# Swapping residues in a nanobody against a MazF-like toxin

Our target is a PemK-like, MazF-like toxin of a type II toxin-antitoxin system.

Target sequence: MTDEDPVYDRGDVVYGDDPFKGEEDARPWVIISNHGDKPFHGEQYIALTLTTKSWMDGLIEIPETAWIRGGTPDKSRIVPWGVQSIDADDIEFWQGTVDEQILDEAIAALIDEIADETTVDEDN

Starting nanobody, numbered sequentially rather than by an antibody scheme: QVQLVESGGGLVQAGGSLRLSCAASGSIFIILEMGWYRQAPGKQRELVAAITLGGRTEYADSVKGRFTISRGNAKNTVYLQMNSLSVEDTAVYYCAAAVQTKKRPPWGEESYQYWGQGTQVTVSS

Every structure and binding change here is computed rather than measured, reflecting how a structure prediction model rates each variant's interface.

## Round 1: Q100W, K102R, K103R and P106G

We begin with four swaps in the nanobody's CDR3 loop, Q100W, K102R, K103R and P106G, and computed binding goes down sharply.

Beforehand, Gln100 lies against the target's Phe93 and hydrogen-bonds to its Gln95. Lys102 bonds to target Tyr8 and Ile91, Lys103 rests on target Pro6, and the Pro106 backbone bonds to target Arg69. Afterwards, the model cannot place the nanobody reliably. A bulky tryptophan or a loop loosened by glycine could be responsible, but we cannot separate the swaps. We keep the starting design.

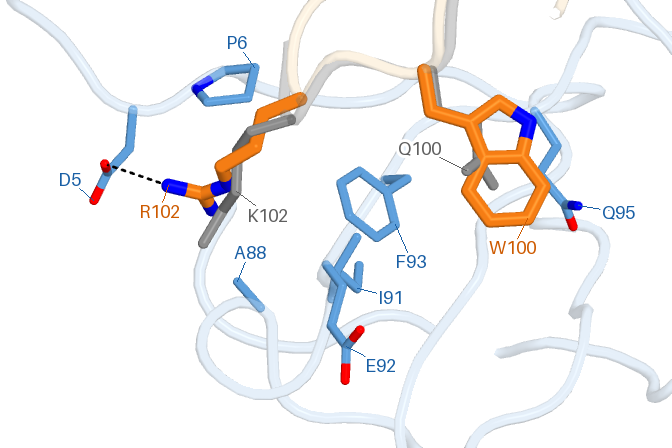
K102R and Q100W near target Pro6, Ile91, Phe93 and Gln95, with old side chains in gray, new ones in orange and target residues in blue. Throughout, dashed lines are the polar contacts of just the one model drawn; the discussion ignores those that don't recur across predictions.

## Round 2: E33I

Next comes a single swap in CDR1, E33I. Predicted affinity is far lower.

The nanobody's Glu33 forms a salt bridge with target Arg69 and a hydrogen bond to the backbone of target Gly70. An isoleucine side chain can do neither, and it only grazes the arginine. The bond from Lys102 to target Ile91 also disappears. The likely lesson is that this spot needs a polar partner, so Glu33 stays.

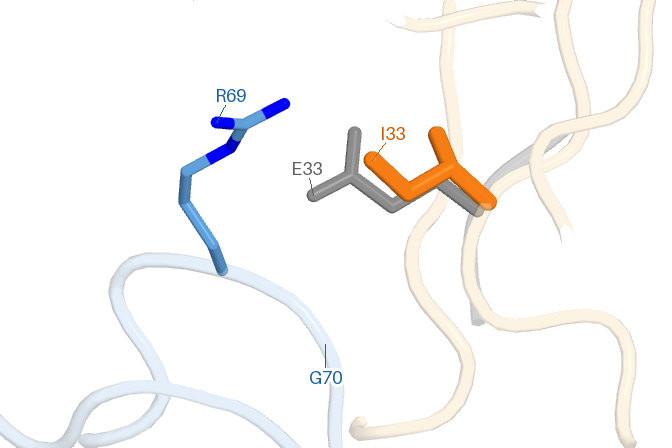
E33I beside target Arg69 and Gly70.

## Round 3: T52D and T101S

With T52D in CDR2 and T101S in CDR3, the modelled interaction gets weaker.

Ser101 preserves threonine's main-chain bond to target Trp94. Asp52 still bonds to target Gly70, but gives up threonine's packing against target Arg69 and forms no salt bridge in exchange. Nearby, the nanobody's Glu33 and Leu53 lose their bonds to that glycine. This points toward the aspartate, though neither swap is tested alone. Both are dropped.

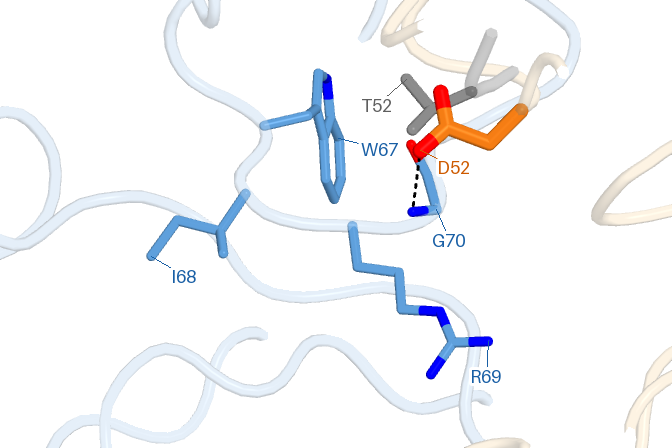
T52D with target Trp67, Ile68, Arg69 and Gly70.

## Round 4: L32H and L53T

Now two leucines change, L32H in CDR1 and L53T in CDR2. The variant is far inferior by the score.

In the starting design, Leu32 sits against target Trp94 and Gln95. Leu53 lies along target Gly71, Thr72 and Pro73, with its backbone bonded to target Gly70. The variant gives no trustworthy arrangement to inspect, but polar replacements plausibly sacrifice useful hydrophobic packing. We retain both leucines.

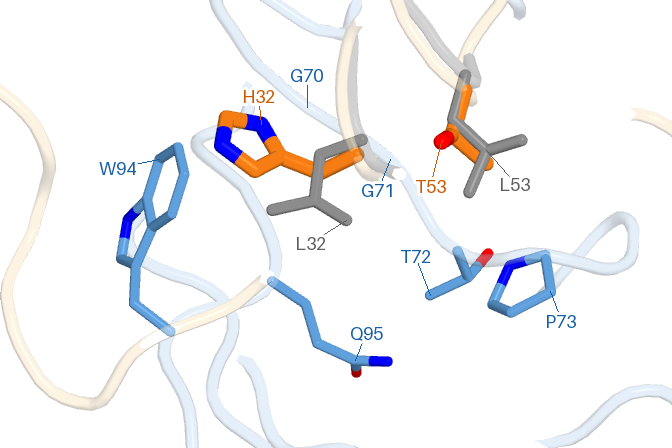
L53T and L32H with the target's Gly70 to Pro73 stretch, Trp94 and Gln95.

## Round 5: L32F and K103R

What about L32F together with K103R? Predicted affinity decreases.

Phe32 keeps leucine's contact with target Trp94 but loses target Gln95. Arg103 trades packing on target Pro6 for a bond to the backbone of target Glu4. Elsewhere, the nanobody's Ile30, Glu33 and Thr52 each lose a contact with the target loop running from Arg69 to Pro73. Perhaps the larger ring shifts how the nanobody sits. The starting sequence remains the best design so far.

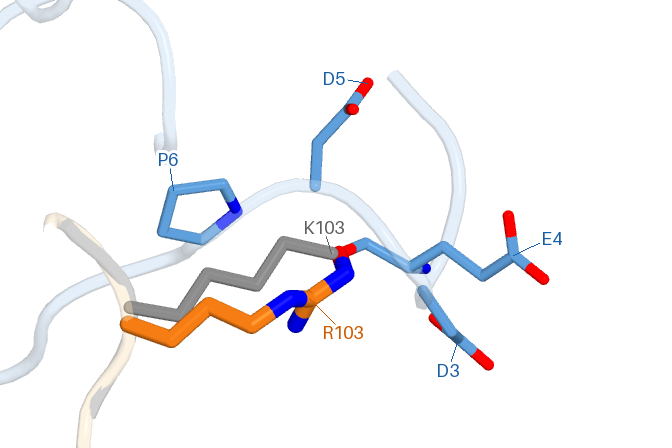
K103R alongside target Asp3, Glu4, Asp5 and Pro6.

## Round 6: L53W and G55N

Both swaps here, L53W and G55N, fall in CDR2, and the modelled interaction gets much weaker.

Leu53, remember, follows the target's Gly71 to Pro73 stretch, while Gly55 only brushes target Glu64. The variant's placement is too uncertain to read contacts from. Tryptophan may be too large for that surface, or the nanobody's turn may need glycine's flexibility. Neither swap is kept.

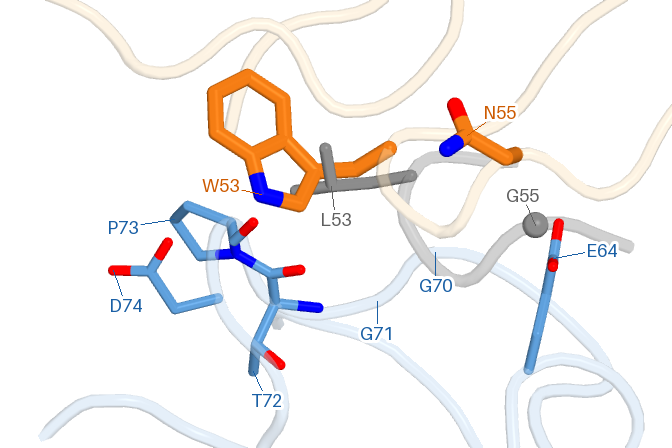
L53W and G55N near target Glu64 and Gly70 to Asp74.

## Round 7: E33Q and A98L

This round pairs E33Q in CDR1 with A98L in CDR3. Computed binding goes up.

Ala98 has no steady contact, whereas the longer Leu98 reaches target Trp94, a natural partner for a hydrophobic side chain. Gln33 surrenders the salt bridge to target Arg69 and the bond to target Gly70, keeping only glancing contact. Meanwhile, Thr52 gains a bond to the backbone of target Trp67. The leucine's packing may outweigh the lost charge pair, but that is an inference. We carry both swaps forward as the best design so far.

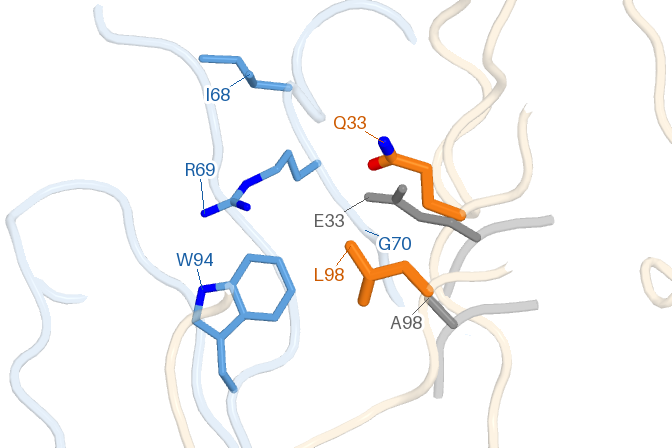
E33Q and A98L with target Ile68, Arg69, Gly70 and Trp94.

## Round 8: Q100T and R104E

On that new background we try Q100T and R104E in CDR3, and predicted affinity decreases steeply.

Arg104 lies on target Trp94 and forms salt bridges with target Asp9 and Asp12, although it is also near the target's positive Arg69. Glu104 pairs with that arginine instead, but loses the bridges to the aspartates and puts negative charge beside Asp12. Thr100 still touches target Phe93, without glutamine's bond to target Gln95. The charge reversal looks like a poor trade, though the threonine may contribute. We discard both.

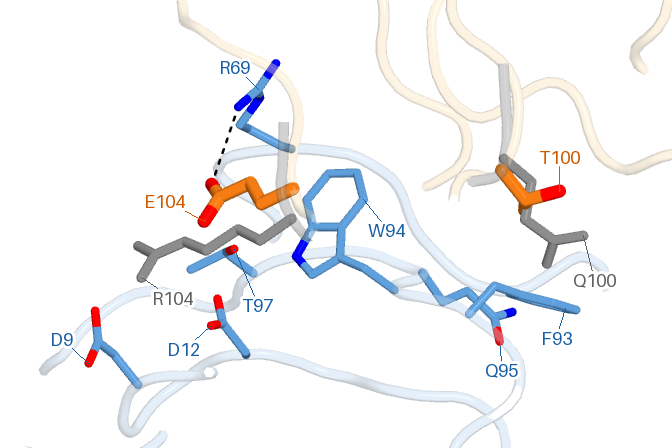
R104E and Q100T among target Asp9, Asp12, Arg69, Phe93, Trp94 and Gln95.

## Round 9: R104G and S111K

Staying in CDR3, we make R104G and S111K. Computed binding goes down a long way.

Glycine has no side chain to offer the target's aspartates or Trp94. Ser111 just skims target Arg69, so a lysine there could bring like charges together. These are chemical guesses, because the model finds no dependable docking for this variant. The round 7 design stands.

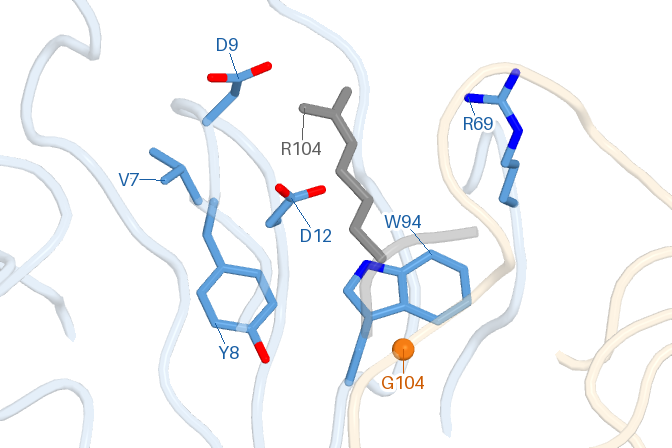
R104G with target Asp9, Asp12, Arg69 and Trp94.

## Round 10: L53E, R56N, K102I and R104Y

Here L53E and R56N in CDR2 join K102I and R104Y in CDR3. Predicted affinity is much lower.

All four original residues engage the target: Leu53 along its Gly70 to Pro73, Arg56 around its Glu64 to Ile68, Lys102 at its Pro6, Tyr8 and Glu92, and Arg104 at its aspartates. The swaps remove three positive charges and add a negative one, which probably suits this acidic surface badly. With no reliable complex, we cannot single out a cause, and none of them is retained.

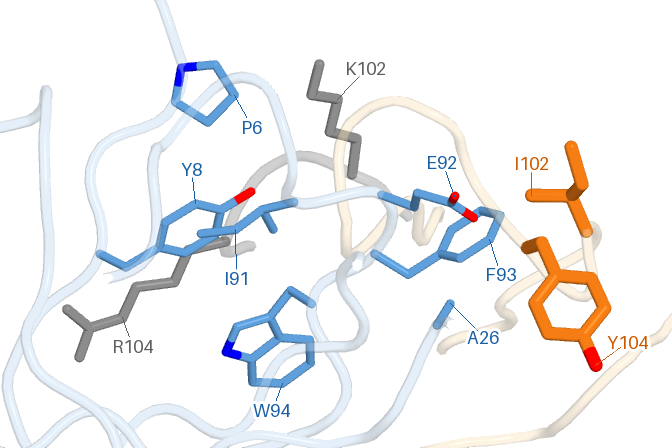
R104Y and K102I, with the variant laid onto the earlier design's pose, near target Pro6, Tyr8, Glu92 and Trp94.

## Round 11: R104H

Now take R104H on its own. By the score, it is inferior to the best design so far.

His104 still rests on target Trp94, and it hydrogen-bonds to target Asp12 and Arg69. What goes missing is the salt bridging to target Asp9 and Asp12. A shorter, mostly neutral side chain apparently cannot replace arginine's reach and charge, which also fits the glutamate, glycine and tyrosine variants. We keep Arg104.

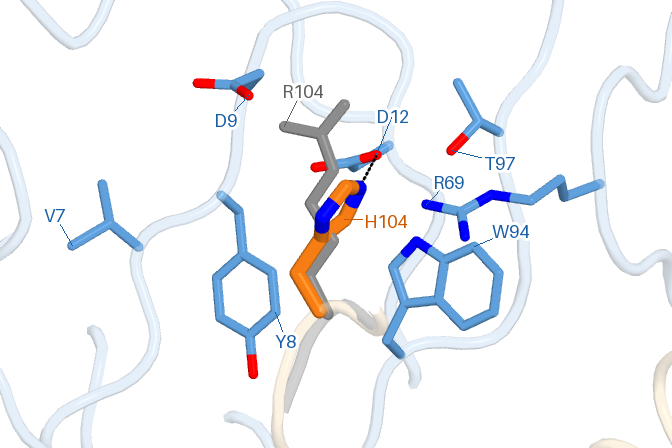
R104H surrounded by target Asp9, Asp12, Arg69 and Trp94.

## Round 12: K103R

We have seen K103R in combinations, and here it comes alone. Predicted affinity is essentially unchanged.

In this background, Lys103 makes only fleeting contact with target Glu4, Pro6 and Trp94, and Arg103 merely brushes that tryptophan. Exchanging one positive residue for another at a loosely engaged position seems to matter little. The lysine stays.

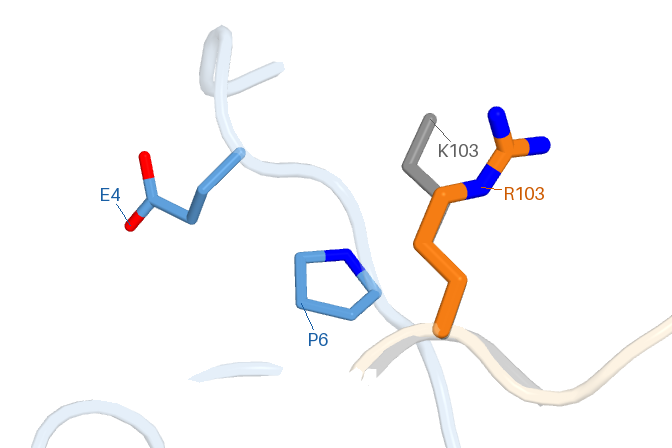
K103R near target Glu4 and Pro6.

## Round 13: T52I, Q100P, K103R and W107P

We combine T52I in CDR2 with Q100P, K103R and W107P in CDR3, and the modelled interaction gets stronger.

Ile52 replaces threonine's hydrogen bond to target Trp67 with packing, while staying against target Arg69 and Gly70. Pro100 loses the bond to target Gln95 but keeps target Phe93, which the nanobody's Phe29 now touches too. Arg103 settles on target Pro6. Pro107 largely gives up tryptophan's contacts with target Ile68 and Arg69.

Hydrophobic fit at position 52 may help, and the prolines may stiffen CDR3 in a suitable shape. With losses alongside the gains, though, the contacts don't settle the explanation. All four swaps go forward.

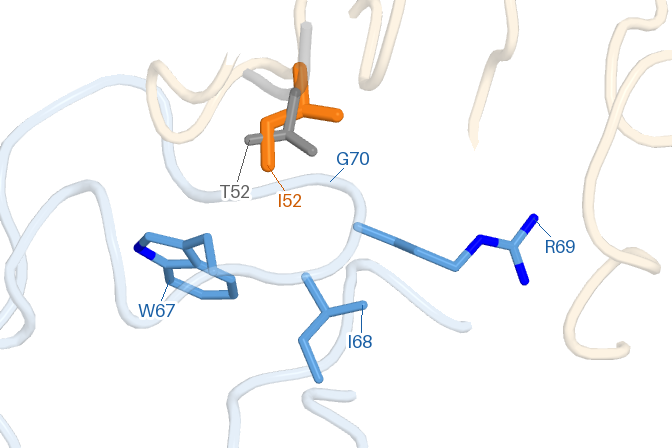
T52I against target Trp67, Ile68, Arg69 and Gly70.

## Round 14: Q33E

Q33E returns this CDR1 position to its original residue. Predicted affinity increases.

Gln33 hardly reaches target Gly70. Glu33 bonds to that backbone again, packs against target Arg69 and restores the salt bridge. The arginine also gains a bond from the nanobody's Ser111 while losing one from its Pro106. Because glutamine and glutamate are so similar in size, charge is the likely reason. This also suggests that round 7 owes its gain to A98L. We adopt Glu33.

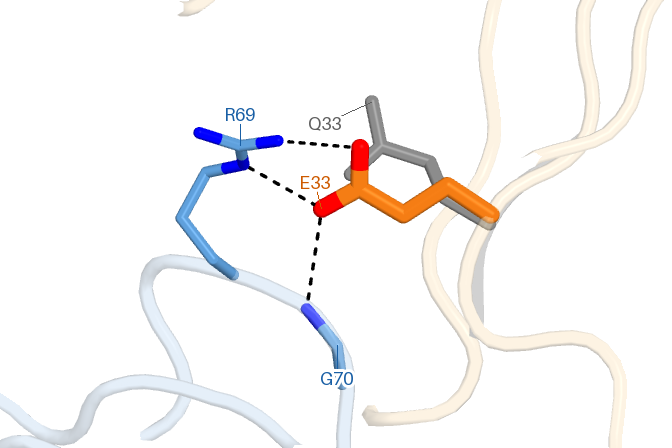
Q33E next to target Arg69 and Gly70.

## Round 15: G54L

We turn to G54L in CDR2, and computed binding goes down sharply.

Gly54 bonds, backbone to backbone, with target Gly70. Leu54 loses that bond and makes only marginal contact with target Glu64, Trp67, Thr72 and Pro73. Its neighbour Leu53 also loses its bond to target Gly70, and Ile52 and Pro105 lose contacts with target Arg69. A side chain here probably prevents the two backbones from approaching closely. Glycine stays.

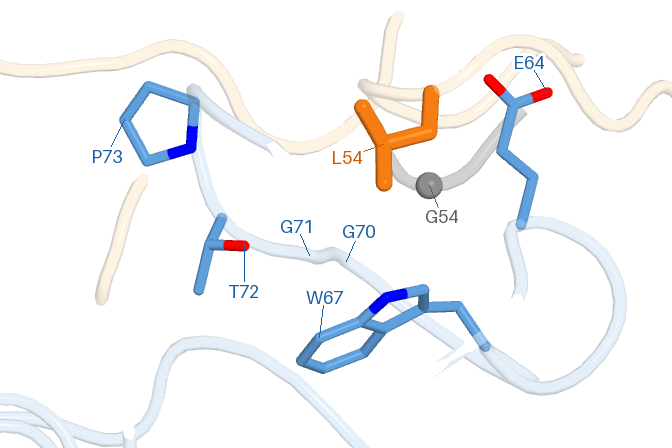
G54L with target Glu64, Trp67 and Gly70 to Pro73.

## The final design: T52I, A98L, Q100P, K103R and W107P

The best design overall comes from round 14. Its predicted affinity is far higher than the starting nanobody's, and the model is confident in its interface.

Final sequence: QVQLVESGGGLVQAGGSLRLSCAASGSIFIILEMGWYRQAPGKQRELVAAIILGGRTEYADSVKGRFTISRGNAKNTVYLQMNSLSVEDTAVYYCAALVPTKRRPPPGEESYQYWGQGTQVTVSS

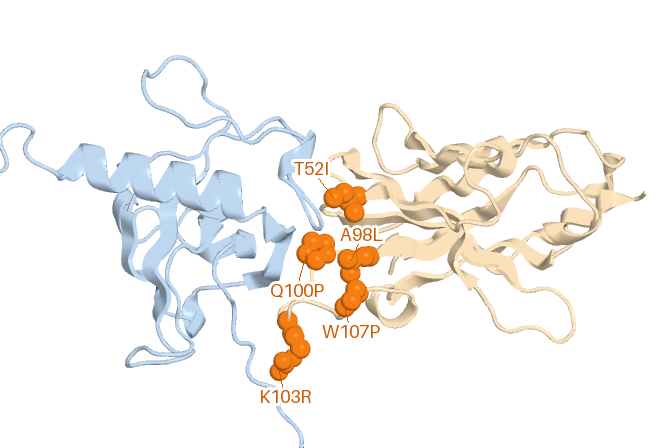
The whole final complex, with the target in pale blue, the nanobody in pale orange and side chains that differ from the start as orange spheres.

So what does this target want from a binder? At the target's Arg69 to Pro73 loop, the predictions favor a negative Glu33 facing the arginine, and a close backbone fit from Leu53 and Gly54. Hydrophobic Ile52 sits well beside them, although its support comes from a combined swap.

At target Asp9 and Asp12, they favor the long, positive Arg104. Around target Phe93 and Trp94, they favor nonpolar packing from Phe29, Leu32, Pro100 and Pro105, with a main-chain bond from Thr101. Leu98 probably helps, though its contact with the tryptophan is not evident in the final model. Nanobody position 103 accepts lysine or arginine.

The clearest things to avoid in the nanobody are removing the charge at 33 or 104 and adding bulk at 54. More tentatively, since those swaps come in groups, the predictions also disfavor polar or large aromatic replacements for Leu32 and Leu53, and aspartate at 52.